The surface this binder covers belongs to a winged helix-turn-helix domain-containing protein from Xanthomonadaceae. It runs across helices, neighboring loops and a pair of strands, and it mixes charged, polar and nonpolar side chains.

Here is the target: MPRKHQTEKLLTALRQRPMTAAEIWRELSIARASARVYDLRAAGYDIRSQEITVRNQDGEPCRVARYSLGSAQQSLIPSHPGRGVITQ

And here is our starting binder, a nanobody: QVQLQESGGGLVQAGGSLRLSCAGSGRTLSNLEVAWFRQAPGKEREFVSSIRWANGYTVYRDSVKGRFTIARDNAANAVYLQMNSLKPEDTAVYYCAAFDEASQSSYWGQGTQVTVSS

Residues are numbered sequentially along each chain, without an antibody numbering scheme. Every structure and binding effect we discuss is a computational prediction, and nothing is measured. Each candidate makes substitutions in the current lead, the best design so far, which at first is the starting nanobody.

## Candidate 1: F99V and D100S

With F99V and D100S in the binder's CDR3 loop, predicted affinity comes out behind the current lead. We give up an aromatic ring and a negative charge. Neither this candidate nor the starting nanobody can be placed reliably on the target, so we have no contacts to explain the drop.

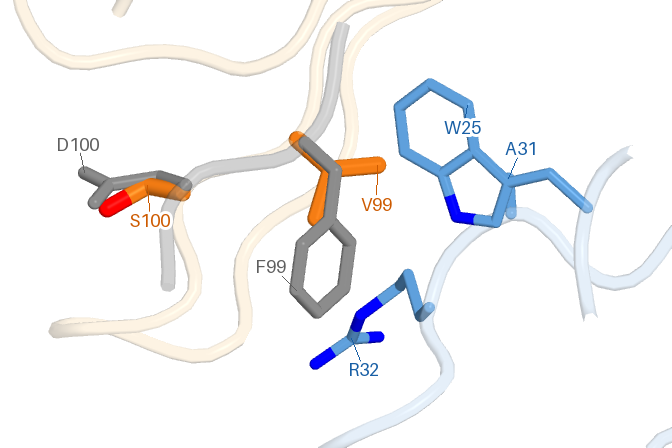
F99V and D100S near target W25, A31 and R32, with the old binder laid onto the new pose, old side chains in gray, new ones in orange and target residues in blue. In every panel, a dashed line is a polar contact in that particular model; the text counts only contacts that most of the models share.

## Candidate 2: E33D and F99N

When we pair E33D in CDR1 with F99N, predicted binding suffers. The acid gets shorter and the ring becomes a small polar amide. The pose is still uncertain, and we cannot divide the blame.

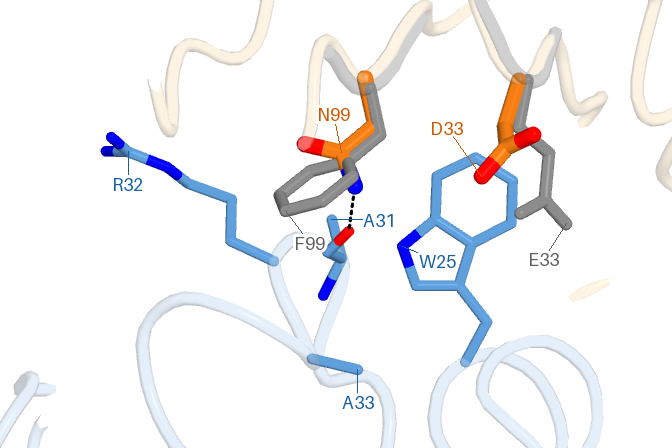
E33D and F99N near target W25, A31 and R32, with the old binder laid onto the new pose.

## Candidate 3: S30N

S30N probably leaves the binder holding the target about as tightly, by the model's estimate. One small polar CDR1 residue replaces another, no dependable pose emerges, and we keep the serine.

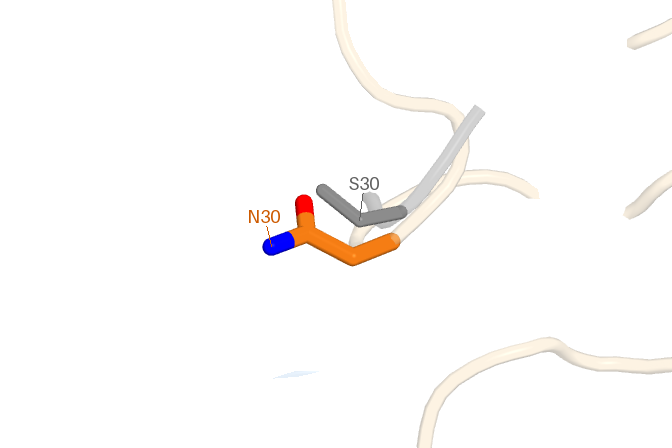
S30N, with no target residue close enough to draw.

## Candidate 4: E33D and R52D

The binder with E33D and R52D is predicted to underperform the current lead. Besides shortening the CDR1 acid, this reverses a charge in CDR2. With the placement unresolved, we cannot tie either change to a target residue.

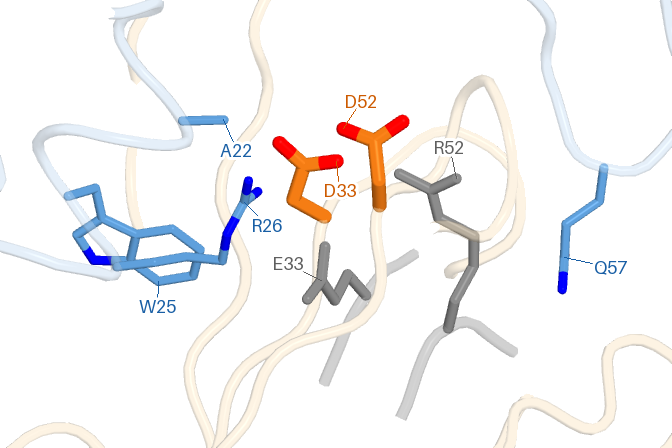
E33D and R52D with target A22, W25, R26 and Q57.

## Candidate 5: F99P

Per the model, binding after F99P moves downward. Proline removes the aromatic ring and constrains the CDR3 backbone. Either could matter, though there is no trustworthy pose to tell us which.

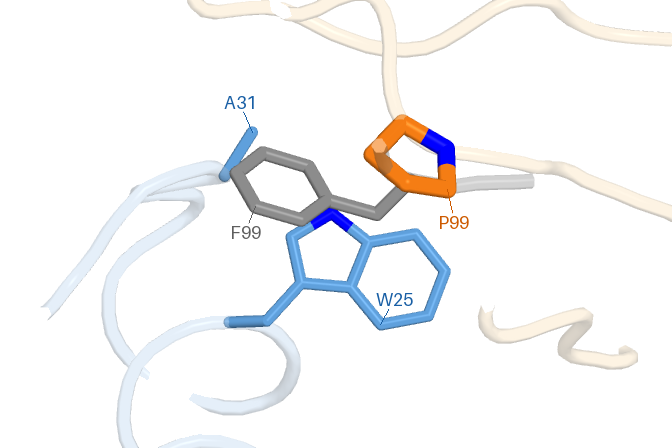
F99P near target W25 and A31, with the old binder laid onto the new pose.

## Candidate 6: A98F and F99Y

It seems that A98F and F99Y together are unfavorable to predicted binding. Position 99 stays aromatic but gains a hydroxyl, while its neighbor becomes much bulkier. Again, no reliable contacts explain the result.

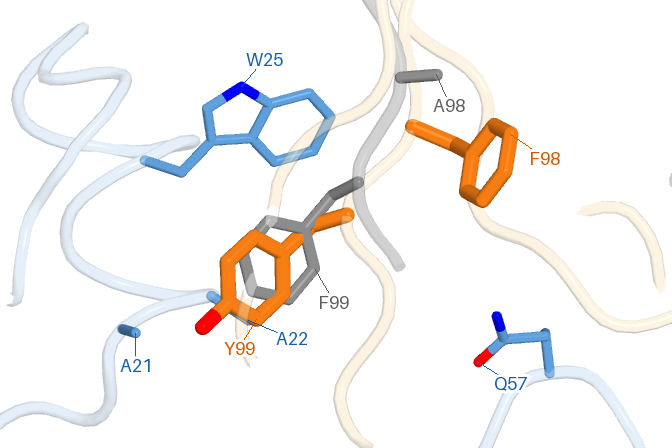
A98F and F99Y with target A21, A22, W25 and Q57.

## Candidate 7: E33T

The computed affinity of the E33T variant comes out behind the current lead. Threonine is shorter than glutamate, branched and uncharged, but without a settled pose we cannot say which difference counts. The starting nanobody remains our lead.

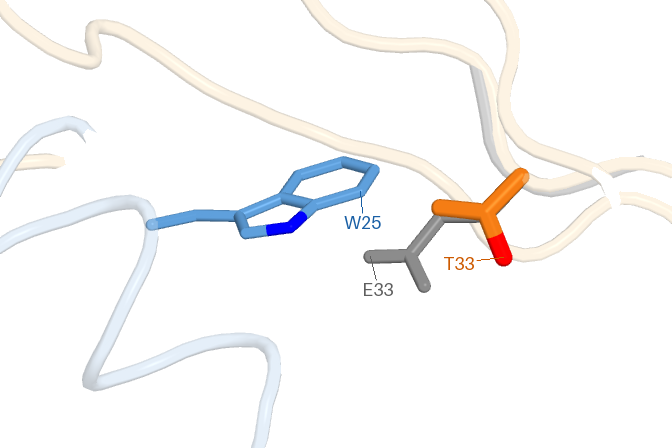
E33T near target W25, with the old binder laid onto the new pose.

## Candidate 8: A54G and N55S

With A54G and N55S in CDR2, predicted binding improves, and we carry both forward. Now we have a pose we can interpret, in which each new residue just brushes Q57 in a target loop. Smaller side chains and glycine's flexibility may help CDR2 settle there, although such light contact explains little and neither substitution is tested alone.

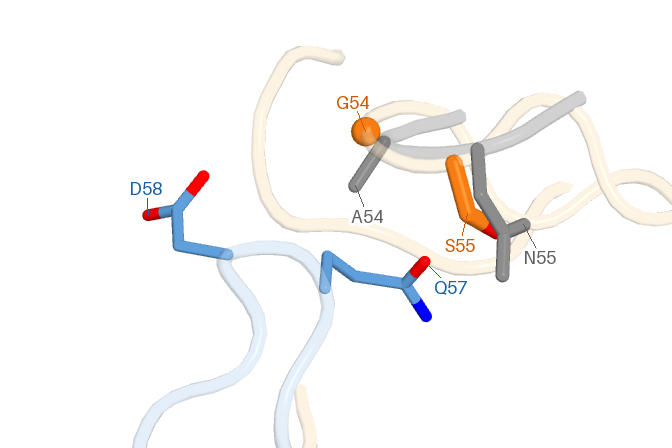
A54G and N55S beside target Q57 and D58.

## Candidate 9: S105D

S105D probably tightens the modelled binding, and it joins the lead. Neither the serine nor the aspartate at this CDR3 position keeps a consistent contact with the target. What appears is packing between binder E101 and V54 on a target strand. The benefit may be indirect, through the shape of the loop or a longer-range attraction to target R32.

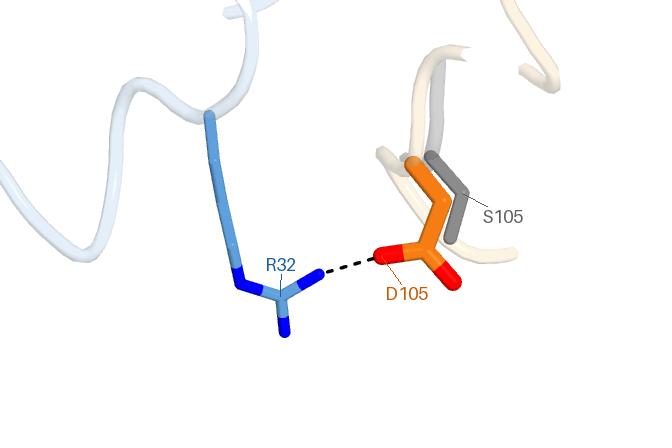
S105D near target R32.

## Candidate 10: S50Y and A98P

The binder with S50Y and A98P is predicted to outbind the current lead, and takes its place. In CDR2, S50 only grazes target R26, whereas the larger tyrosine packs against that helical arginine. In CDR3, proline touches target W25 as lightly as alanine does.

Much shifts around them. Binder S106 gains a hydrogen bond to target W25, binder D105 packs against target R32, and binder E101 trades its packing on target V54 for a hydrogen bond to the backbone of target Q57. Binder A97 loses its packing on W25, and binder R52 is no longer close to the similarly positive R26. Tyrosine may fill a gap while proline organizes the loop, but the credit belongs to the pair.

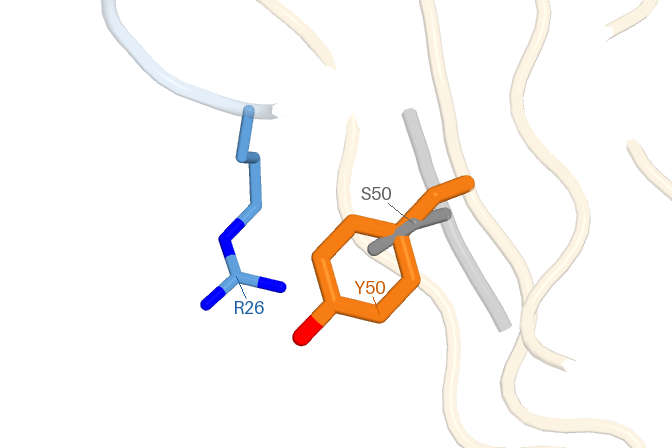
S50Y beside target R26.

## Candidate 11: R52K and S106T

Per the model, binding after R52K and S106T moves sharply downward, and the pose becomes unreliable. In the lead, binder R52 scarcely reaches target Q57. Binder S106 is far more involved: it hydrogen-bonds to target W25, packs against W25 and A31, and forms a backbone-to-backbone hydrogen bond with A31. Threonine's extra methyl group may crowd that spot, though the lysine could also contribute.

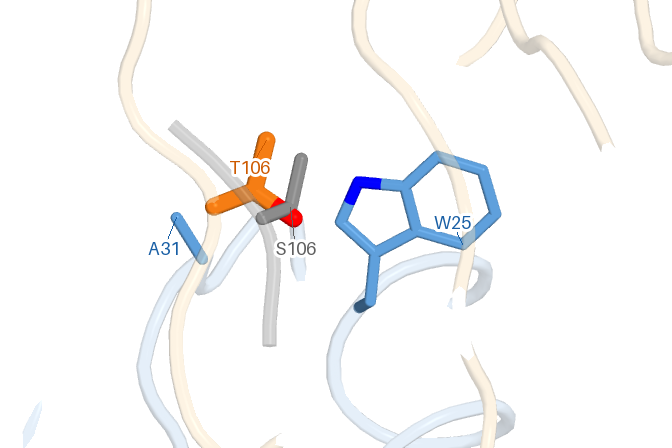
S106T near target W25 and A31, with the variant laid onto the earlier design's pose.

## Candidate 12: S106W

It seems that S106W is strongly unfavorable to predicted binding. Here position 106 changes alone, and that is enough to lose a dependable pose. Serine lies against target W25 and A31 with the backbones close enough to bond, so a large indole ring plausibly has no room.

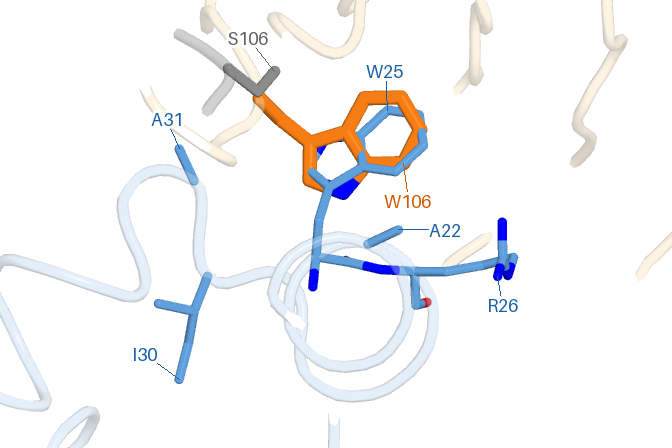
S106W near target W25, R26, I30 and A31, with the variant laid onto the earlier design's pose.

## Candidate 13: Y50I and S106N

With Y50I and S106N, computed affinity comes out far behind the current lead, with no clear placement. We replace both the ring lying against target R26 and the serine bonded to target W25. Asparagine can form hydrogen bonds too, but is larger. That fits a cramped site at 106, although Y50I confounds the comparison.

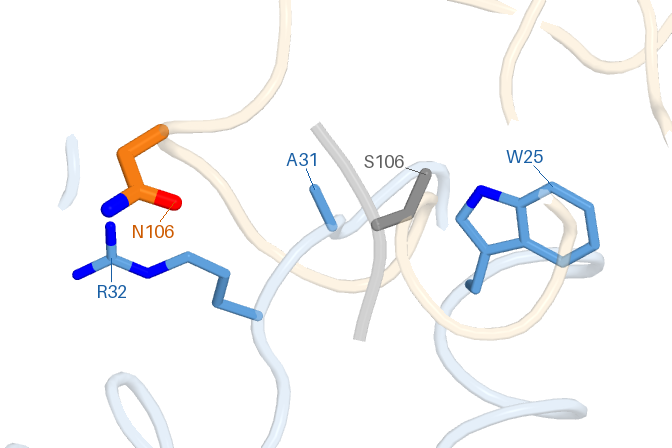
S106N near target W25, A31 and R32, with the variant laid onto the earlier design's pose.

## Candidate 14: E33L

With E33L, predicted binding improves greatly, and we have a new lead. Binder E33 packs against target W25 and forms a salt bridge with target R26. Leucine keeps the packing and gives up the salt bridge.

The neighbors rearrange as well. Binder Y50 leaves R26 to pack on W25 and hydrogen-bond to target Q57, and binder R52 packs against target N56. The backbones of binder L32 and W53 lose their hydrogen bonds to Q57. We can infer that, in this setting, nonpolar cover for the tryptophan and the repositioned tyrosine outweigh the losses. Leucine also keeps more reach than the threonine we saw earlier.

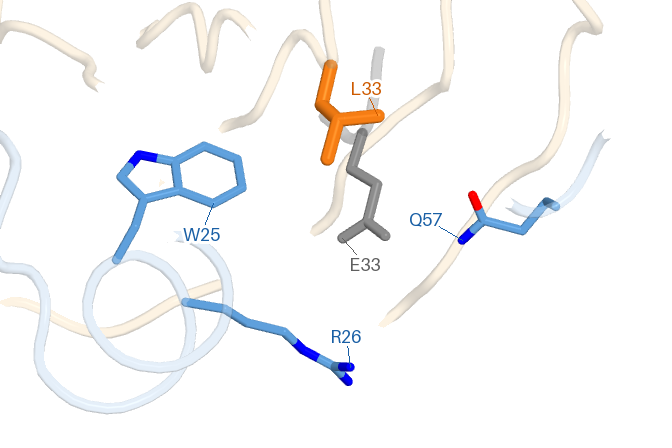
E33L with target W25, R26 and Q57.

## Candidate 15: F99D

F99D probably leaves the binder far more weakly bound in the model, which no longer places it with confidence. Binder F99 rests on A21, A22 and W25, a nonpolar patch of target helix. Aspartate would cover less of it and bury a charge there. Every earlier candidate that replaces F99 also falls behind, consistent with a preference for phenylalanine.

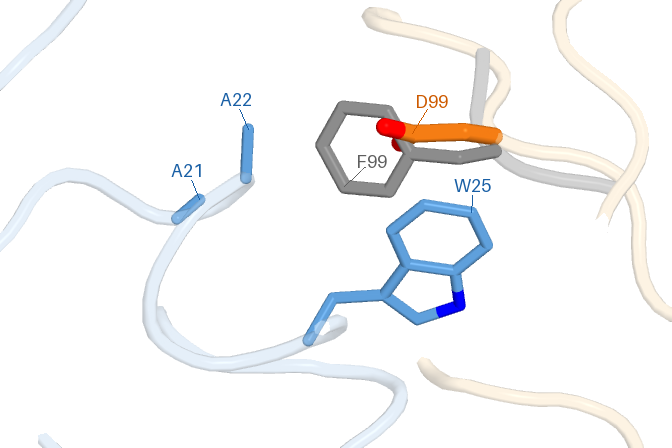
F99D near target A21, A22 and W25, with the variant laid onto the earlier design's pose.

## Candidate 16: Y57F and S106D

The binder with Y57F and S106D is predicted to underperform the current lead badly, and its pose is uncertain. In CDR2, Y57 packs against target Q57, and phenylalanine removes only its hydroxyl. Aspartate at 106 brings bulk and charge to the serine's place against target W25 and A31. I suspect the aspartate, given the other results there, but this pair cannot prove it.

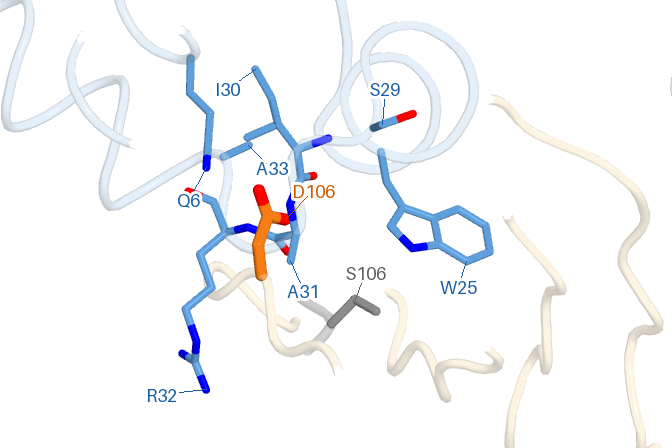
S106D near target W25, A31 and R32, with the variant laid onto the earlier design's pose.

## Candidate 17: L33E, Y50S, S55A and E101Y

Per the model, binding after L33E, Y50S, S55A and E101Y moves upward, and all four carry forward. The first two restore starting residues. Binder E33 still packs on target W25 and regains its salt bridge with target R26. Binder S50 only skims R26, giving up the tyrosine's packing on W25 and hydrogen bond to target Q57.

At binder position 55, alanine loses serine's hydrogen bond to target D58 but packs against it, and both A55 and G54 now hydrogen-bond backbone to backbone with Q57. At binder position 101, glutamate hardly reaches target N56, whereas tyrosine packs on N56 and Q57 and hydrogen-bonds to R26.

There are apparent costs. Binder R52 loses its packing on N56 and its hydrogen bond to Q57, and comes near the positive R26 again. Binder Y57 also stops packing on Q57. The tyrosine linking helix and loop, together with the backbone pairing, may more than compensate, but no substitution is isolated.

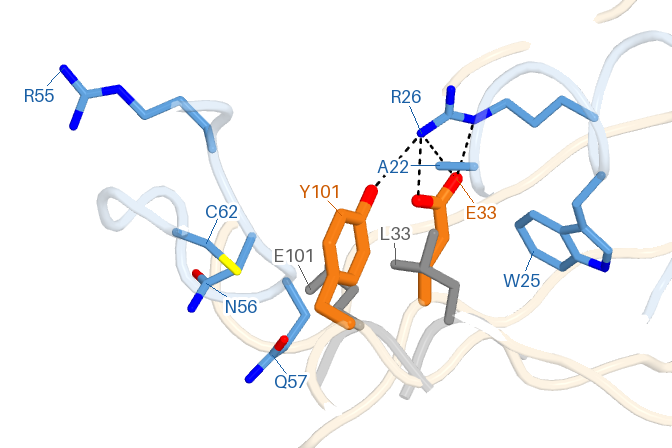
E101Y and L33E with target W25, R26, N56 and Q57.

## Candidate 18: L32Y and Y107W

It seems that L32Y and Y107W are roughly inconsequential for predicted binding. Before and after, binder position 32 only grazes target Q57, and position 107 only grazes target A31. Framework residue F37 loses its packing on target R26, with no evident net cost. Larger rings at these edges appear to add little, so the lead stays.

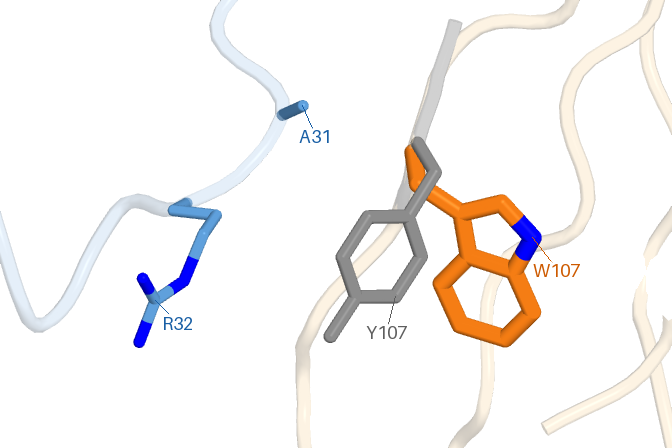
Y107W near target A31 and R32.

## Candidate 19: Y101W

The computed affinity of the Y101W variant comes out about even with the current lead. Tryptophan keeps the packing on target N56 and Q57 and extends it to A22, V54 and C62, but lacks tyrosine's hydrogen bond to target R26. Wider packing may offset the lost bond, and we keep tyrosine.

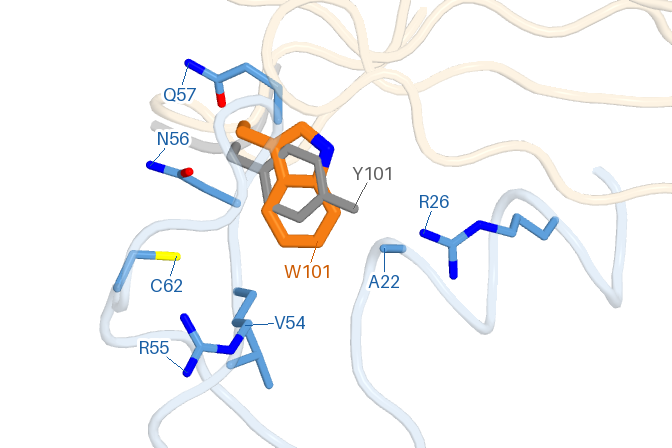
Y101W with target A22, R26, V54, N56, Q57 and C62.

## What this target wants

The best design overall is candidate 17. It differs from the start by A54G, N55A, A98P, E101Y and S105D, has a confidently modelled interface, and is predicted to bind far better.

Its sequence is: QVQLQESGGGLVQAGGSLRLSCAGSGRTLSNLEVAWFRQAPGKEREFVSSIRWGAGYTVYRDSVKGRFTIARDNAANAVYLQMNSLKPEDTAVYYCAPFDYASQDSYWGQGTQVTVSS

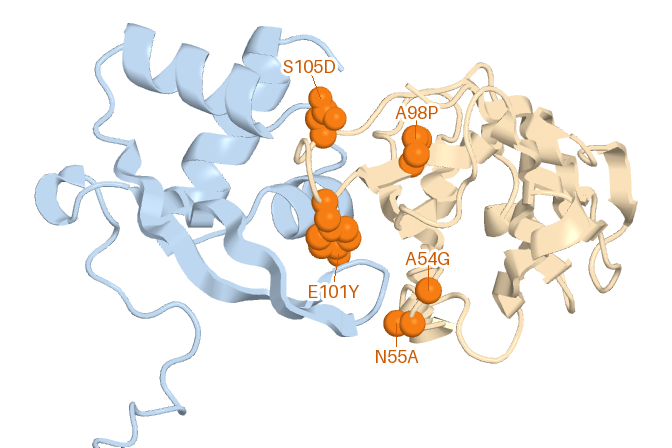
The final complex, with the target in pale blue, the binder in pale orange and side chains that differ from the start as orange spheres.

The predictions favor a binder built around target W25 and R26. They favor phenylalanine at binder position 99, covering target A21, A22 and W25, and a small serine at 106, bonded to W25 and the backbone of A31. Position 33 suits a side chain long enough to pack on W25: leucine does well alongside Y50, while the best design uses glutamate, paired with R26, alongside S50.

Around target Q57, the predictions favor small residues at binder positions 54 and 55, whose backbones pair with the target's, and an aromatic at 101, either tyrosine or tryptophan. The framework contributes too, though untested by substitution: binder F37 and F47 pack on target R26, W108 rests on target S29 and A31, and E44 forms a salt bridge with target K9.

What the predictions warn against is enlarging S106 or replacing F99, especially with a charge, and they offer no reward for the extra bulk tried at 32 and 107.